Interviewer: The target is Giardia 40S ribosomal protein S25: MSSKKWTKKAVKEKVDYPTLFADEAAMNEALKFIKNSKCITHTQICERLRVSVALAKRVMRQLVKSGDFAIVSKSSRMTIFKNMTKKE

The starting nanobody, numbered sequentially along its chain, is: DVQLVESGGGLVQAGGSLRLSCAASGFTVSKADMYWGRQAPGKGREWVSDIGAGGGDIYYASSVKGRFTISRDNAKNTLYLQMNNLKPEDTALYYCVKFDIASFRLKLVWGQGTQVTVSS

Structure prediction before any mutation:
């Protein structure tokens, strides 16, 4: 008879992402990364810019609405955005 | 000149409800991405909820999901936050923000905030 153990996995959660509300200048520098990307995802924005998923979604919604980026792939797990301001 | 004026805060007992308002001038709320943030004493600013321009892109922080509802009244050019089942940890200064990225530059307009205090 095997015993079933519930072991809580180590949570490496320590969310220390800056918010947009705290520092416009730092966020503007981070937006340069997005501007120079040919394609990007929400995960890349969160990891590279150290921002929340909610904020990454807000940013990309505005850039898609303005026509600067477009959605080129959308699934339940991720959305891929293409930079429409770059030649290719 | 864009201005945001919050109102509707106050003192409320745990389990109670409040409706916050954010009256906007200088732009059309229905054409902007808007959100509510809060700041508790001694803590950093926290995103609470947002609503996209068209009204269909609504998100909530996990700490308030199911209790708070963001909405707007386009005729009054006003953003709302309905807060139900309030808890002492909801005590904070609540403010609305117009979030705008133009030419890859972030522009934020902040209201002055309205205080919400939840007593046990």

Designer: All structures and binding outcomes here are a model's predictions, not laboratory measurements.

Interviewer: What does Leu106Ser do in the binder's CDR3 loop?

Designer: Predicted binding stays about the same, so the start remains the running best. Serine gives up leucine's contacts with target Leu20 and Glu24 but still meets Met27 and hydrogen-bonds to Asn28. A large side chain seems optional here.

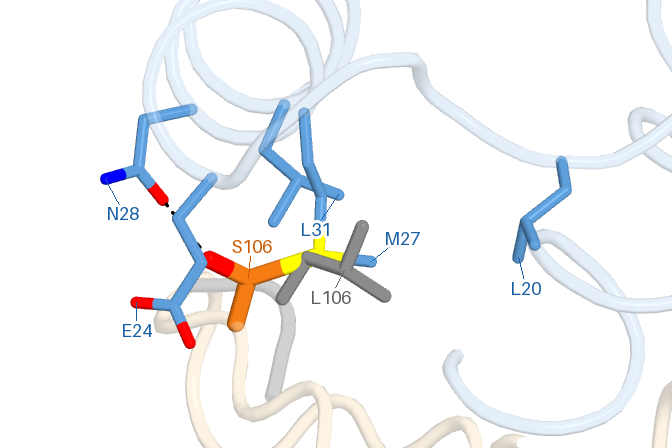
Leu106Ser beside target Leu20, Glu24, Met27 and Asn28, with the old side chain gray, the new one orange and target residues blue. Here and below, any dashes link polar atoms that lie close in one sampled model; the text follows the consensus of the predictions, so the two can differ.

Interviewer: And Asp57Glu, in CDR2?

Designer: The model sees little difference, and aspartate stays. The longer acid exchanges a salt bridge with target Arg61 for a backbone hydrogen bond to Arg58, apparently an even trade.

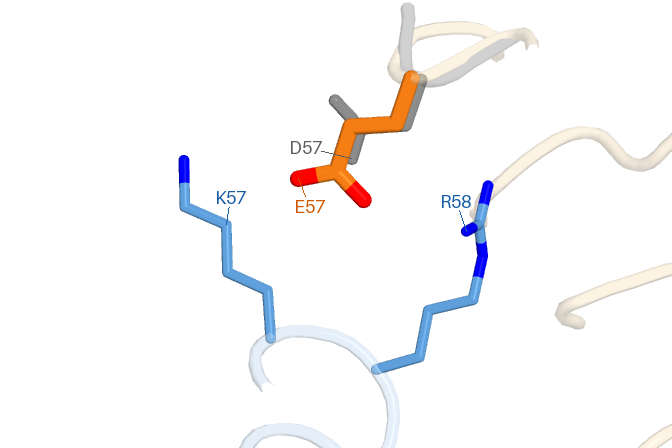
Asp57Glu near target Lys57 and Arg58, with the old binder laid onto the new pose.

Interviewer: What about Asp33Lys, in CDR1?

Designer: This mutant is less likely to bind, by the model, and is dropped. Aspartate forms a salt bridge with target Arg58 and a hydrogen bond with Gln62. The lysine version cannot be placed reliably, so charge repulsion is only an inference.

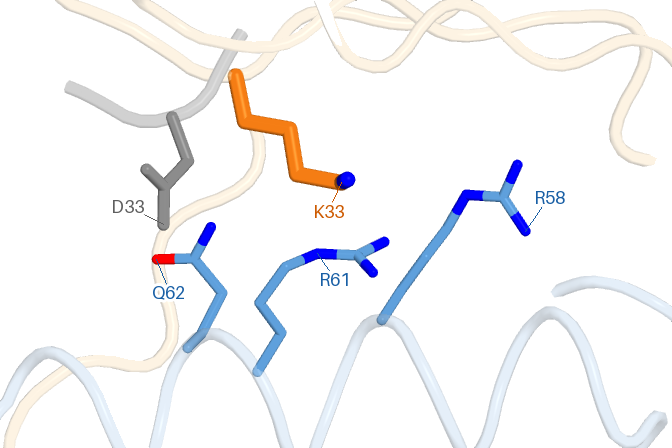
Asp33Lys with target Arg58, Arg61 and Gln62.

Interviewer: How does Ile101Gln fare in CDR3?

Designer: Predicted binding is weaker, so isoleucine stays. It rests against target Leu31 and Val59 while its backbone bonds to Gln62. The mutant's pose is uncertain, but a polar amide plausibly suits that greasy patch poorly.

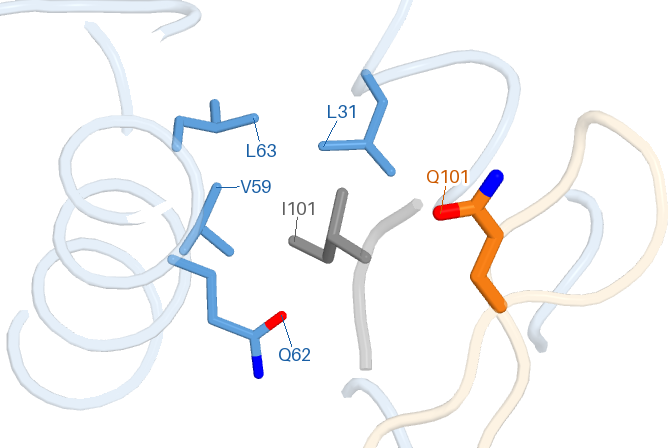
Ile101Gln laid onto the earlier design's pose, with target Leu31, Val59, Gln62 and Leu63.

Interviewer: Suppose Lys31Glu in CDR1 comes with Ile58Thr in CDR2?

Designer: The pair is more likely to bind, by the model, and becomes the running best. Binder residue 31 only grazes target Lys65 before and after, and the threonine gains a faint contact with target Arg58. That arginine also picks up binder Tyr35, Tyr59 and a salt bridge from Asp57. Replacing a positive charge with a negative one may suit this basic surface, but neither mutation can be credited alone.

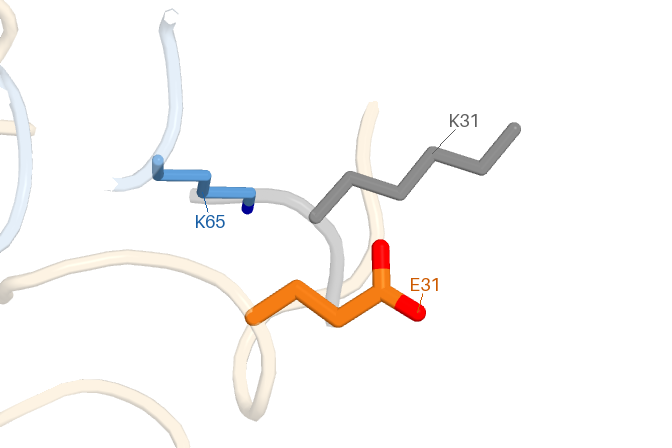
Lys31Glu beside target Lys65.

Interviewer: What happens with Phe99Val and Leu106Ser, both in CDR3?

Designer: They weaken predicted binding and are left behind. The phenylalanine reaches target Leu20, Leu55, Arg58, Val59 and Gln62, whereas valine lies against Phe21, keeping the backbone bond to Gln62. Serine retains only target Met27. Since Leu106Ser alone changes little in the starting design, the missing ring is the likelier cause.

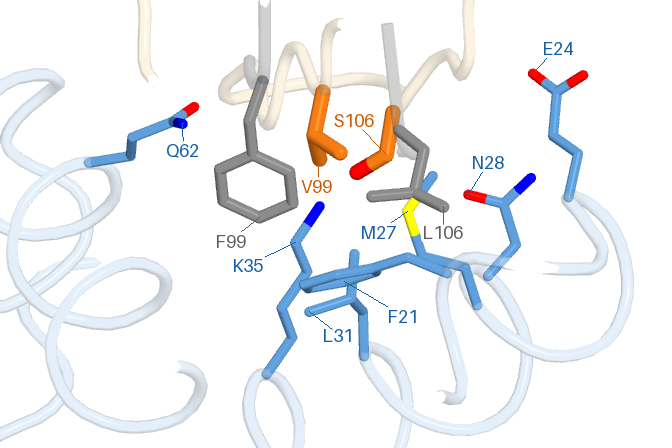
Phe99Val and Leu106Ser with target Phe21, Met27, Asn28 and Gln62.

Interviewer: And Tyr35Arg in CDR1 with Tyr59Thr in CDR2?

Designer: Binding is less likely, by the model, so both tyrosines stay. Binder Tyr35 contacts target Leu20, Phe21 and Arg58, and Tyr59 contacts target Ala54 and Arg58. Their replacements merely skim the surface. Lost packing or added positive charge could be responsible.

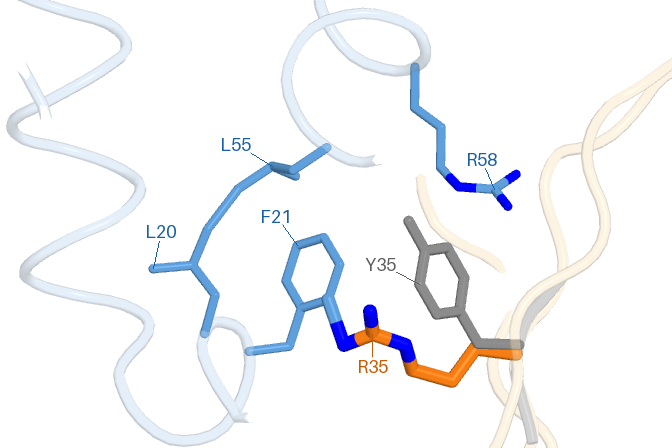
Tyr35Arg among target Leu20, Phe21, Leu55 and Arg58.

Interviewer: What does Phe99His do?

Designer: It gives weaker predicted binding and is set aside. Histidine keeps target Leu20 and the backbone bond to Gln62 but loses Leu55, Arg58 and Val59. Binder Asp33 also loses its bridge to Arg58. As with valine, the result suggests this site prefers a large, nonpolar ring.

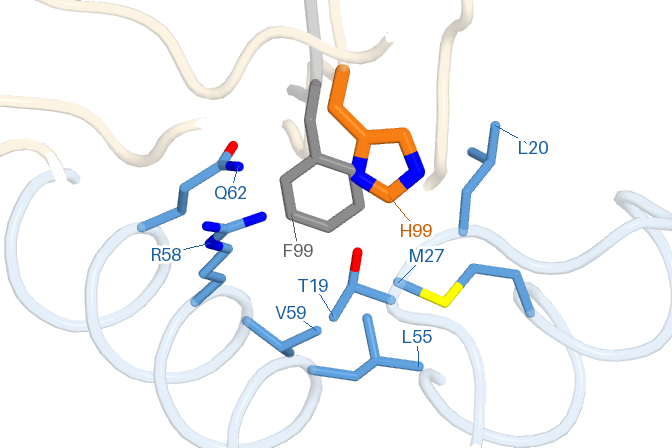
Phe99His with target Leu20, Leu55, Arg58, Val59 and Gln62.

Interviewer: How about Asp33Lys again, now on the running best?

Designer: Predicted binding is far weaker, and aspartate stays. Here it bridges both target Arg58 and Arg61, so lysine would presumably face like charges. Again the model finds no dependable placement for the mutant.

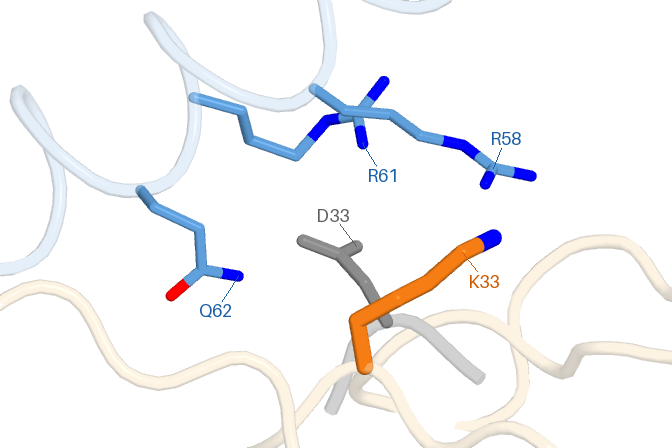
Asp33Lys beside target Arg58, Arg61 and Gln62.

Interviewer: What of Asp57Trp with Tyr59Ile, in CDR2?

Designer: By the model, this mutant is less likely to bind, so it is dropped. Tryptophan only brushes target Arg58 and Arg61, where aspartate makes salt bridges. Isoleucine keeps target Ala54 but loses Arg58. Both reduce contact with the basic patch, and either could matter.

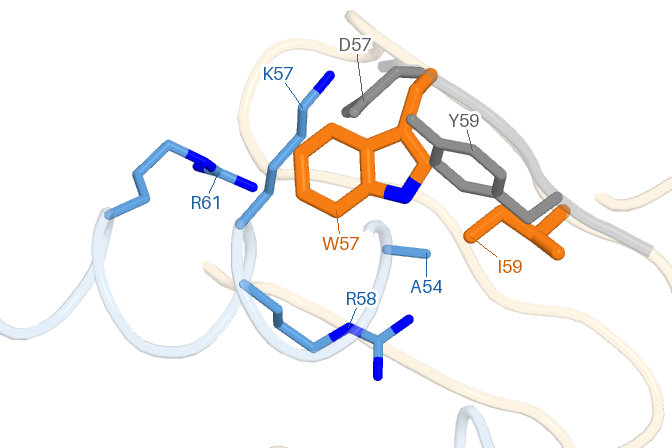
Asp57Trp and Tyr59Ile with target Ala54, Lys57, Arg58 and Arg61.

Interviewer: And Ile51Gln in CDR2 with Ile101Ala in CDR3?

Designer: The prediction is much weaker binding, and neither is kept. Binder residue 51 stays at the fringe of target Arg58. Alanine preserves the backbone bond to target Gln62 but no longer reaches Leu31 or Val59. That gap is a plausible cause, though the mutations are not separated.

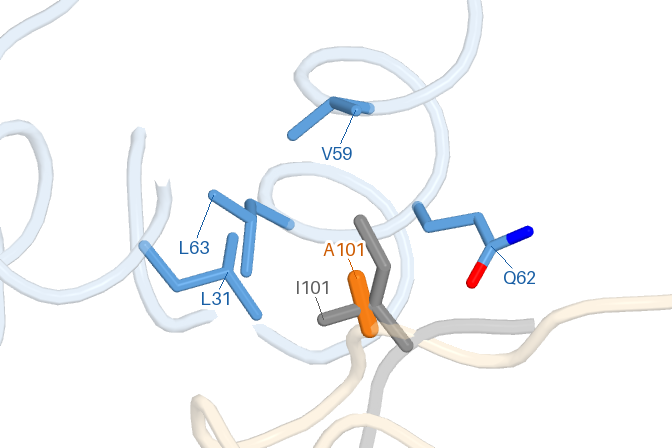
Ile101Ala with target Leu31, Val59, Gln62 and Leu63.

Interviewer: What about Ile101Val?

Designer: Predicted binding is essentially unchanged, and the running best keeps isoleucine. Valine holds target Leu31 and Val59 and adds packing against Gln62 and Leu63. Alongside glutamine and alanine, it suggests that a branched hydrophobic side chain is what counts.

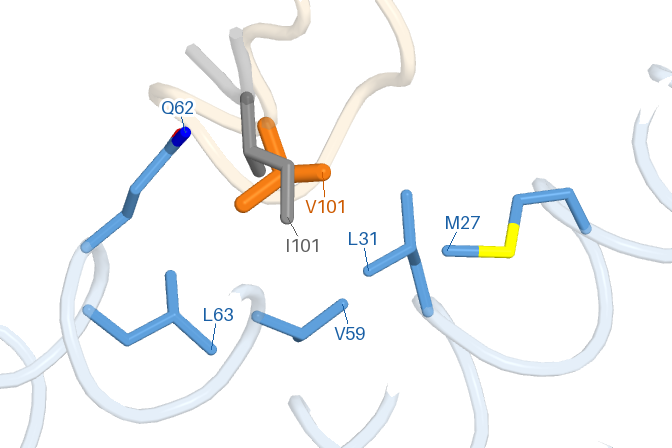
Ile101Val among target Met27, Leu31, Val59, Gln62 and Leu63.

Interviewer: How do Gly52Glu in CDR2 and Leu106Val in CDR3 fare together?

Designer: The model makes binding less likely, so neither carries forward. The glutamate gains a salt bridge to target Arg61, but binder Asp57 loses its bonds to Arg58, and Asp33 its packing there. Valine loses target Leu20 and Glu24. A new salt bridge can evidently come with losses nearby.

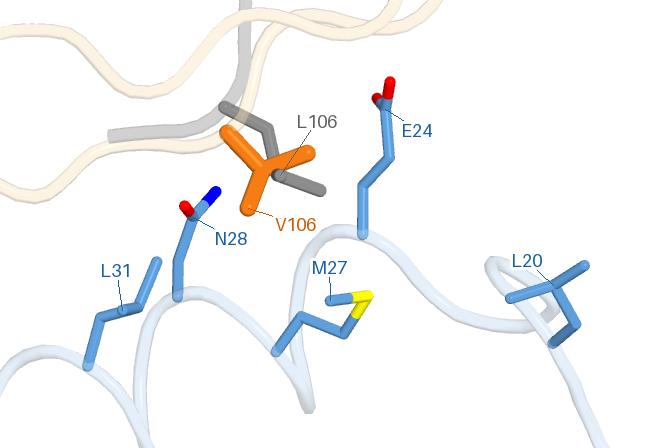
Leu106Val with target Leu20, Glu24, Met27, Asn28 and Leu31.

Interviewer: And Glu31Gln with Asp33Ser, in CDR1?

Designer: Predicted binding weakens, and both acids stay. Glutamine loses the light contact with target Lys65. Serine gives up the bridges to target Arg58 and Arg61 and only grazes Gln62. This fits a preference for negative charge here, without isolating either mutation.

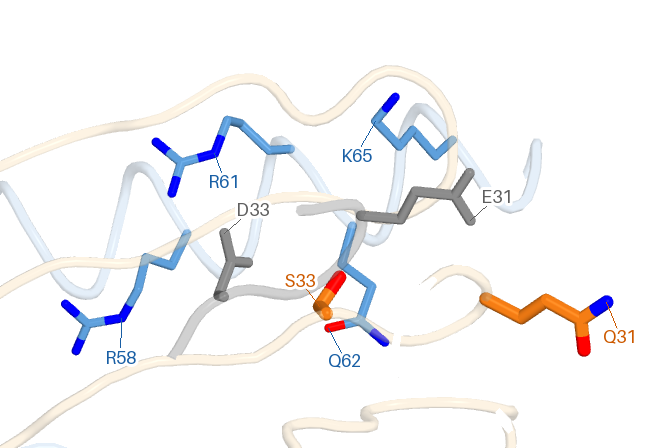
Glu31Gln and Asp33Ser with target Arg58, Arg61, Gln62 and Lys65.

Interviewer: What comes of Phe104Met with Leu108Gly, in CDR3?

Designer: That mutant is far less likely to bind, by the model, and is discarded. Methionine retains target Lys35, Leu63 and Asp68 but loses Phe69. Glycine abandons target Leu20 and scarcely reaches Glu24. Lost aromatic contact, lost bulk and a floppier loop could all contribute.

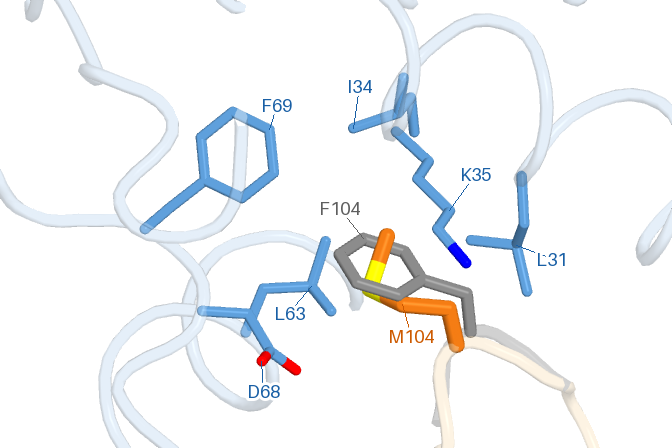
Phe104Met with target Lys35, Leu63, Asp68 and Phe69.

Interviewer: What does Tyr35Asn do in CDR1?

Designer: Predicted binding is stronger, making this the running best. Asparagine keeps target Phe21 while letting go of Leu20 and Arg58. Meanwhile binder Asp50 gains packing and a hydrogen bond with target Tyr17, and binder Ala53 meets Arg61, although Asp57 loses its bridge there. Perhaps a small neutral residue lets the surfaces settle together in a way that tyrosine or arginine does not.

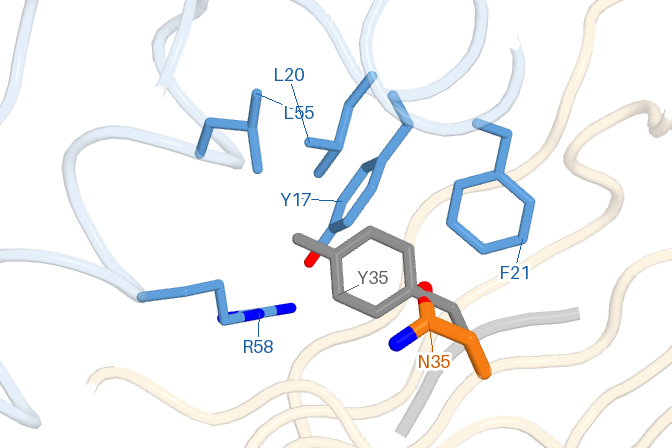
Tyr35Asn among target Tyr17, Leu20, Phe21 and Arg58.

Interviewer: And Asp33Glu?

Designer: Binding is predicted to be weaker, so aspartate remains. Glutamate bridges both target Arg58 and Arg61, but the hydrogen bond to Gln62 disappears, as does binder Ala53's contact with Arg61. Length appears to matter as well as charge.

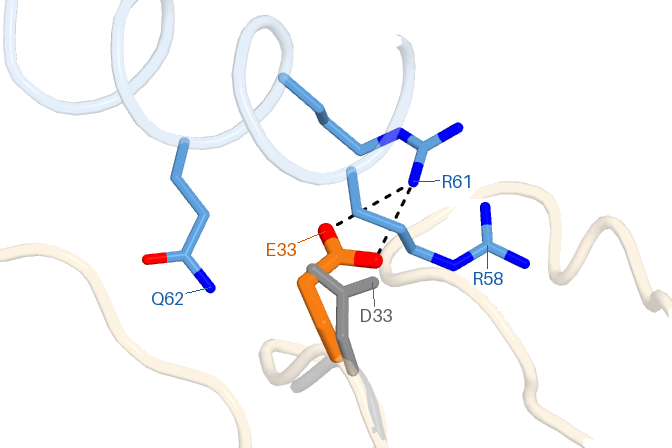
Asp33Glu with target Arg58, Arg61 and Gln62.

Interviewer: How about Asp100Thr, in CDR3?

Designer: It is less likely to bind, by the model, and is not kept. Either residue makes only glancing contact with target Gln62. Elsewhere, binder Asp50 loses target Tyr17 and binder Ala53 loses Arg61, but the local contacts do not explain why.

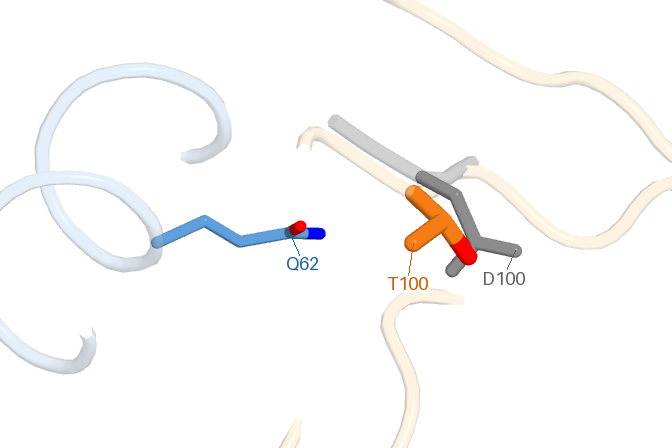
Asp100Thr near target Gln62, with the old binder laid onto the new pose.

Interviewer: What about Ile51Phe, in CDR2?

Designer: It strengthens predicted binding and becomes the running best. Both side chains hardly reach target Arg58. Binder Leu108 regains target Glu24, while binder Leu106 loses its backbone bond to Asn28. These shifts offer no clear explanation.

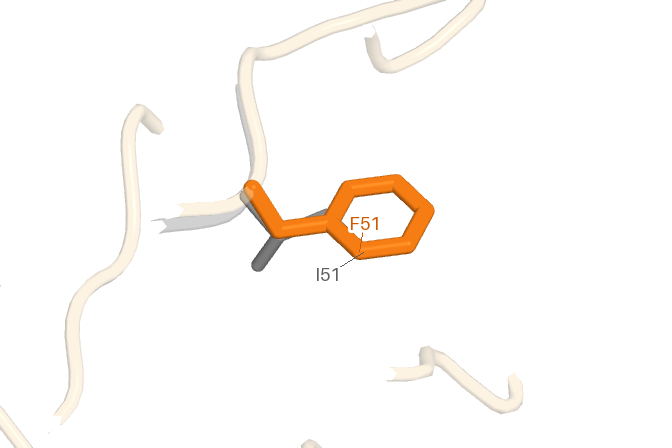
Ile51Phe, with no target residue close enough to be drawn.

Interviewer: Which design is best overall?

Designer: The one carrying Lys31Glu, Tyr35Asn, Ile51Phe and Ile58Thr: DVQLVESGGGLVQAGGSLRLSCAASGFTVSEADMNWGRQAPGKGREWVSDFGAGGGDTYYASSVKGRFTISRDNAKNTLYLQMNNLKPEDTALYYCVKFDIASFRLKLVWGQGTQVTVSS

By the model, it is far more likely to bind than the start, though confidence in its interface is only moderate.

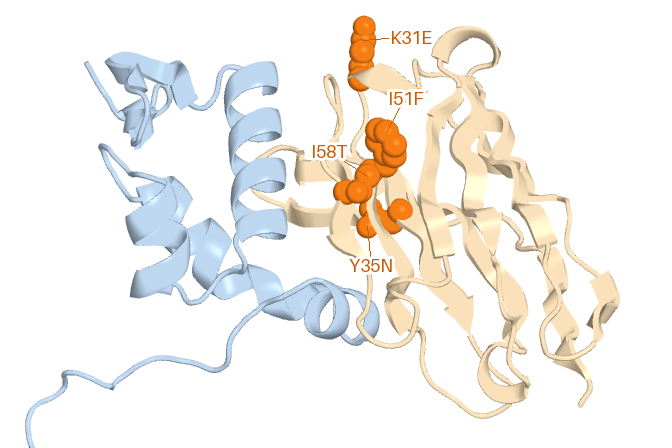
The whole final complex, with the target pale blue, the binder pale orange and side chains that differ from the start as orange spheres.

Interviewer: So what does this target want from a binder?

Designer: The predictions favor acids facing the target's helical run of Lys57, Arg58, Arg61 and Lys65. Binder Glu31, Asp33, Asp50 and Asp57 supply them, and position 33 specifically prefers the short aspartate, which also bonds to target Gln62.

They also favor a hydrophobic CDR3: phenylalanine at 99 against target Leu20, Leu55 and Val59, and isoleucine or valine at 101 against Leu31 and Val59. Binder Phe104 and Leu108 look worth keeping, though that evidence comes from a pair, while 106 tolerates serine. Binder position 35 does well with a small, neutral asparagine by target Phe21, and 51 with phenylalanine, for unclear reasons.

The predictions argue against positive charge at binder 33, polar or much smaller residues at 99 and 101, and assuming that a residue with little target contact, such as Asp100, is free to change.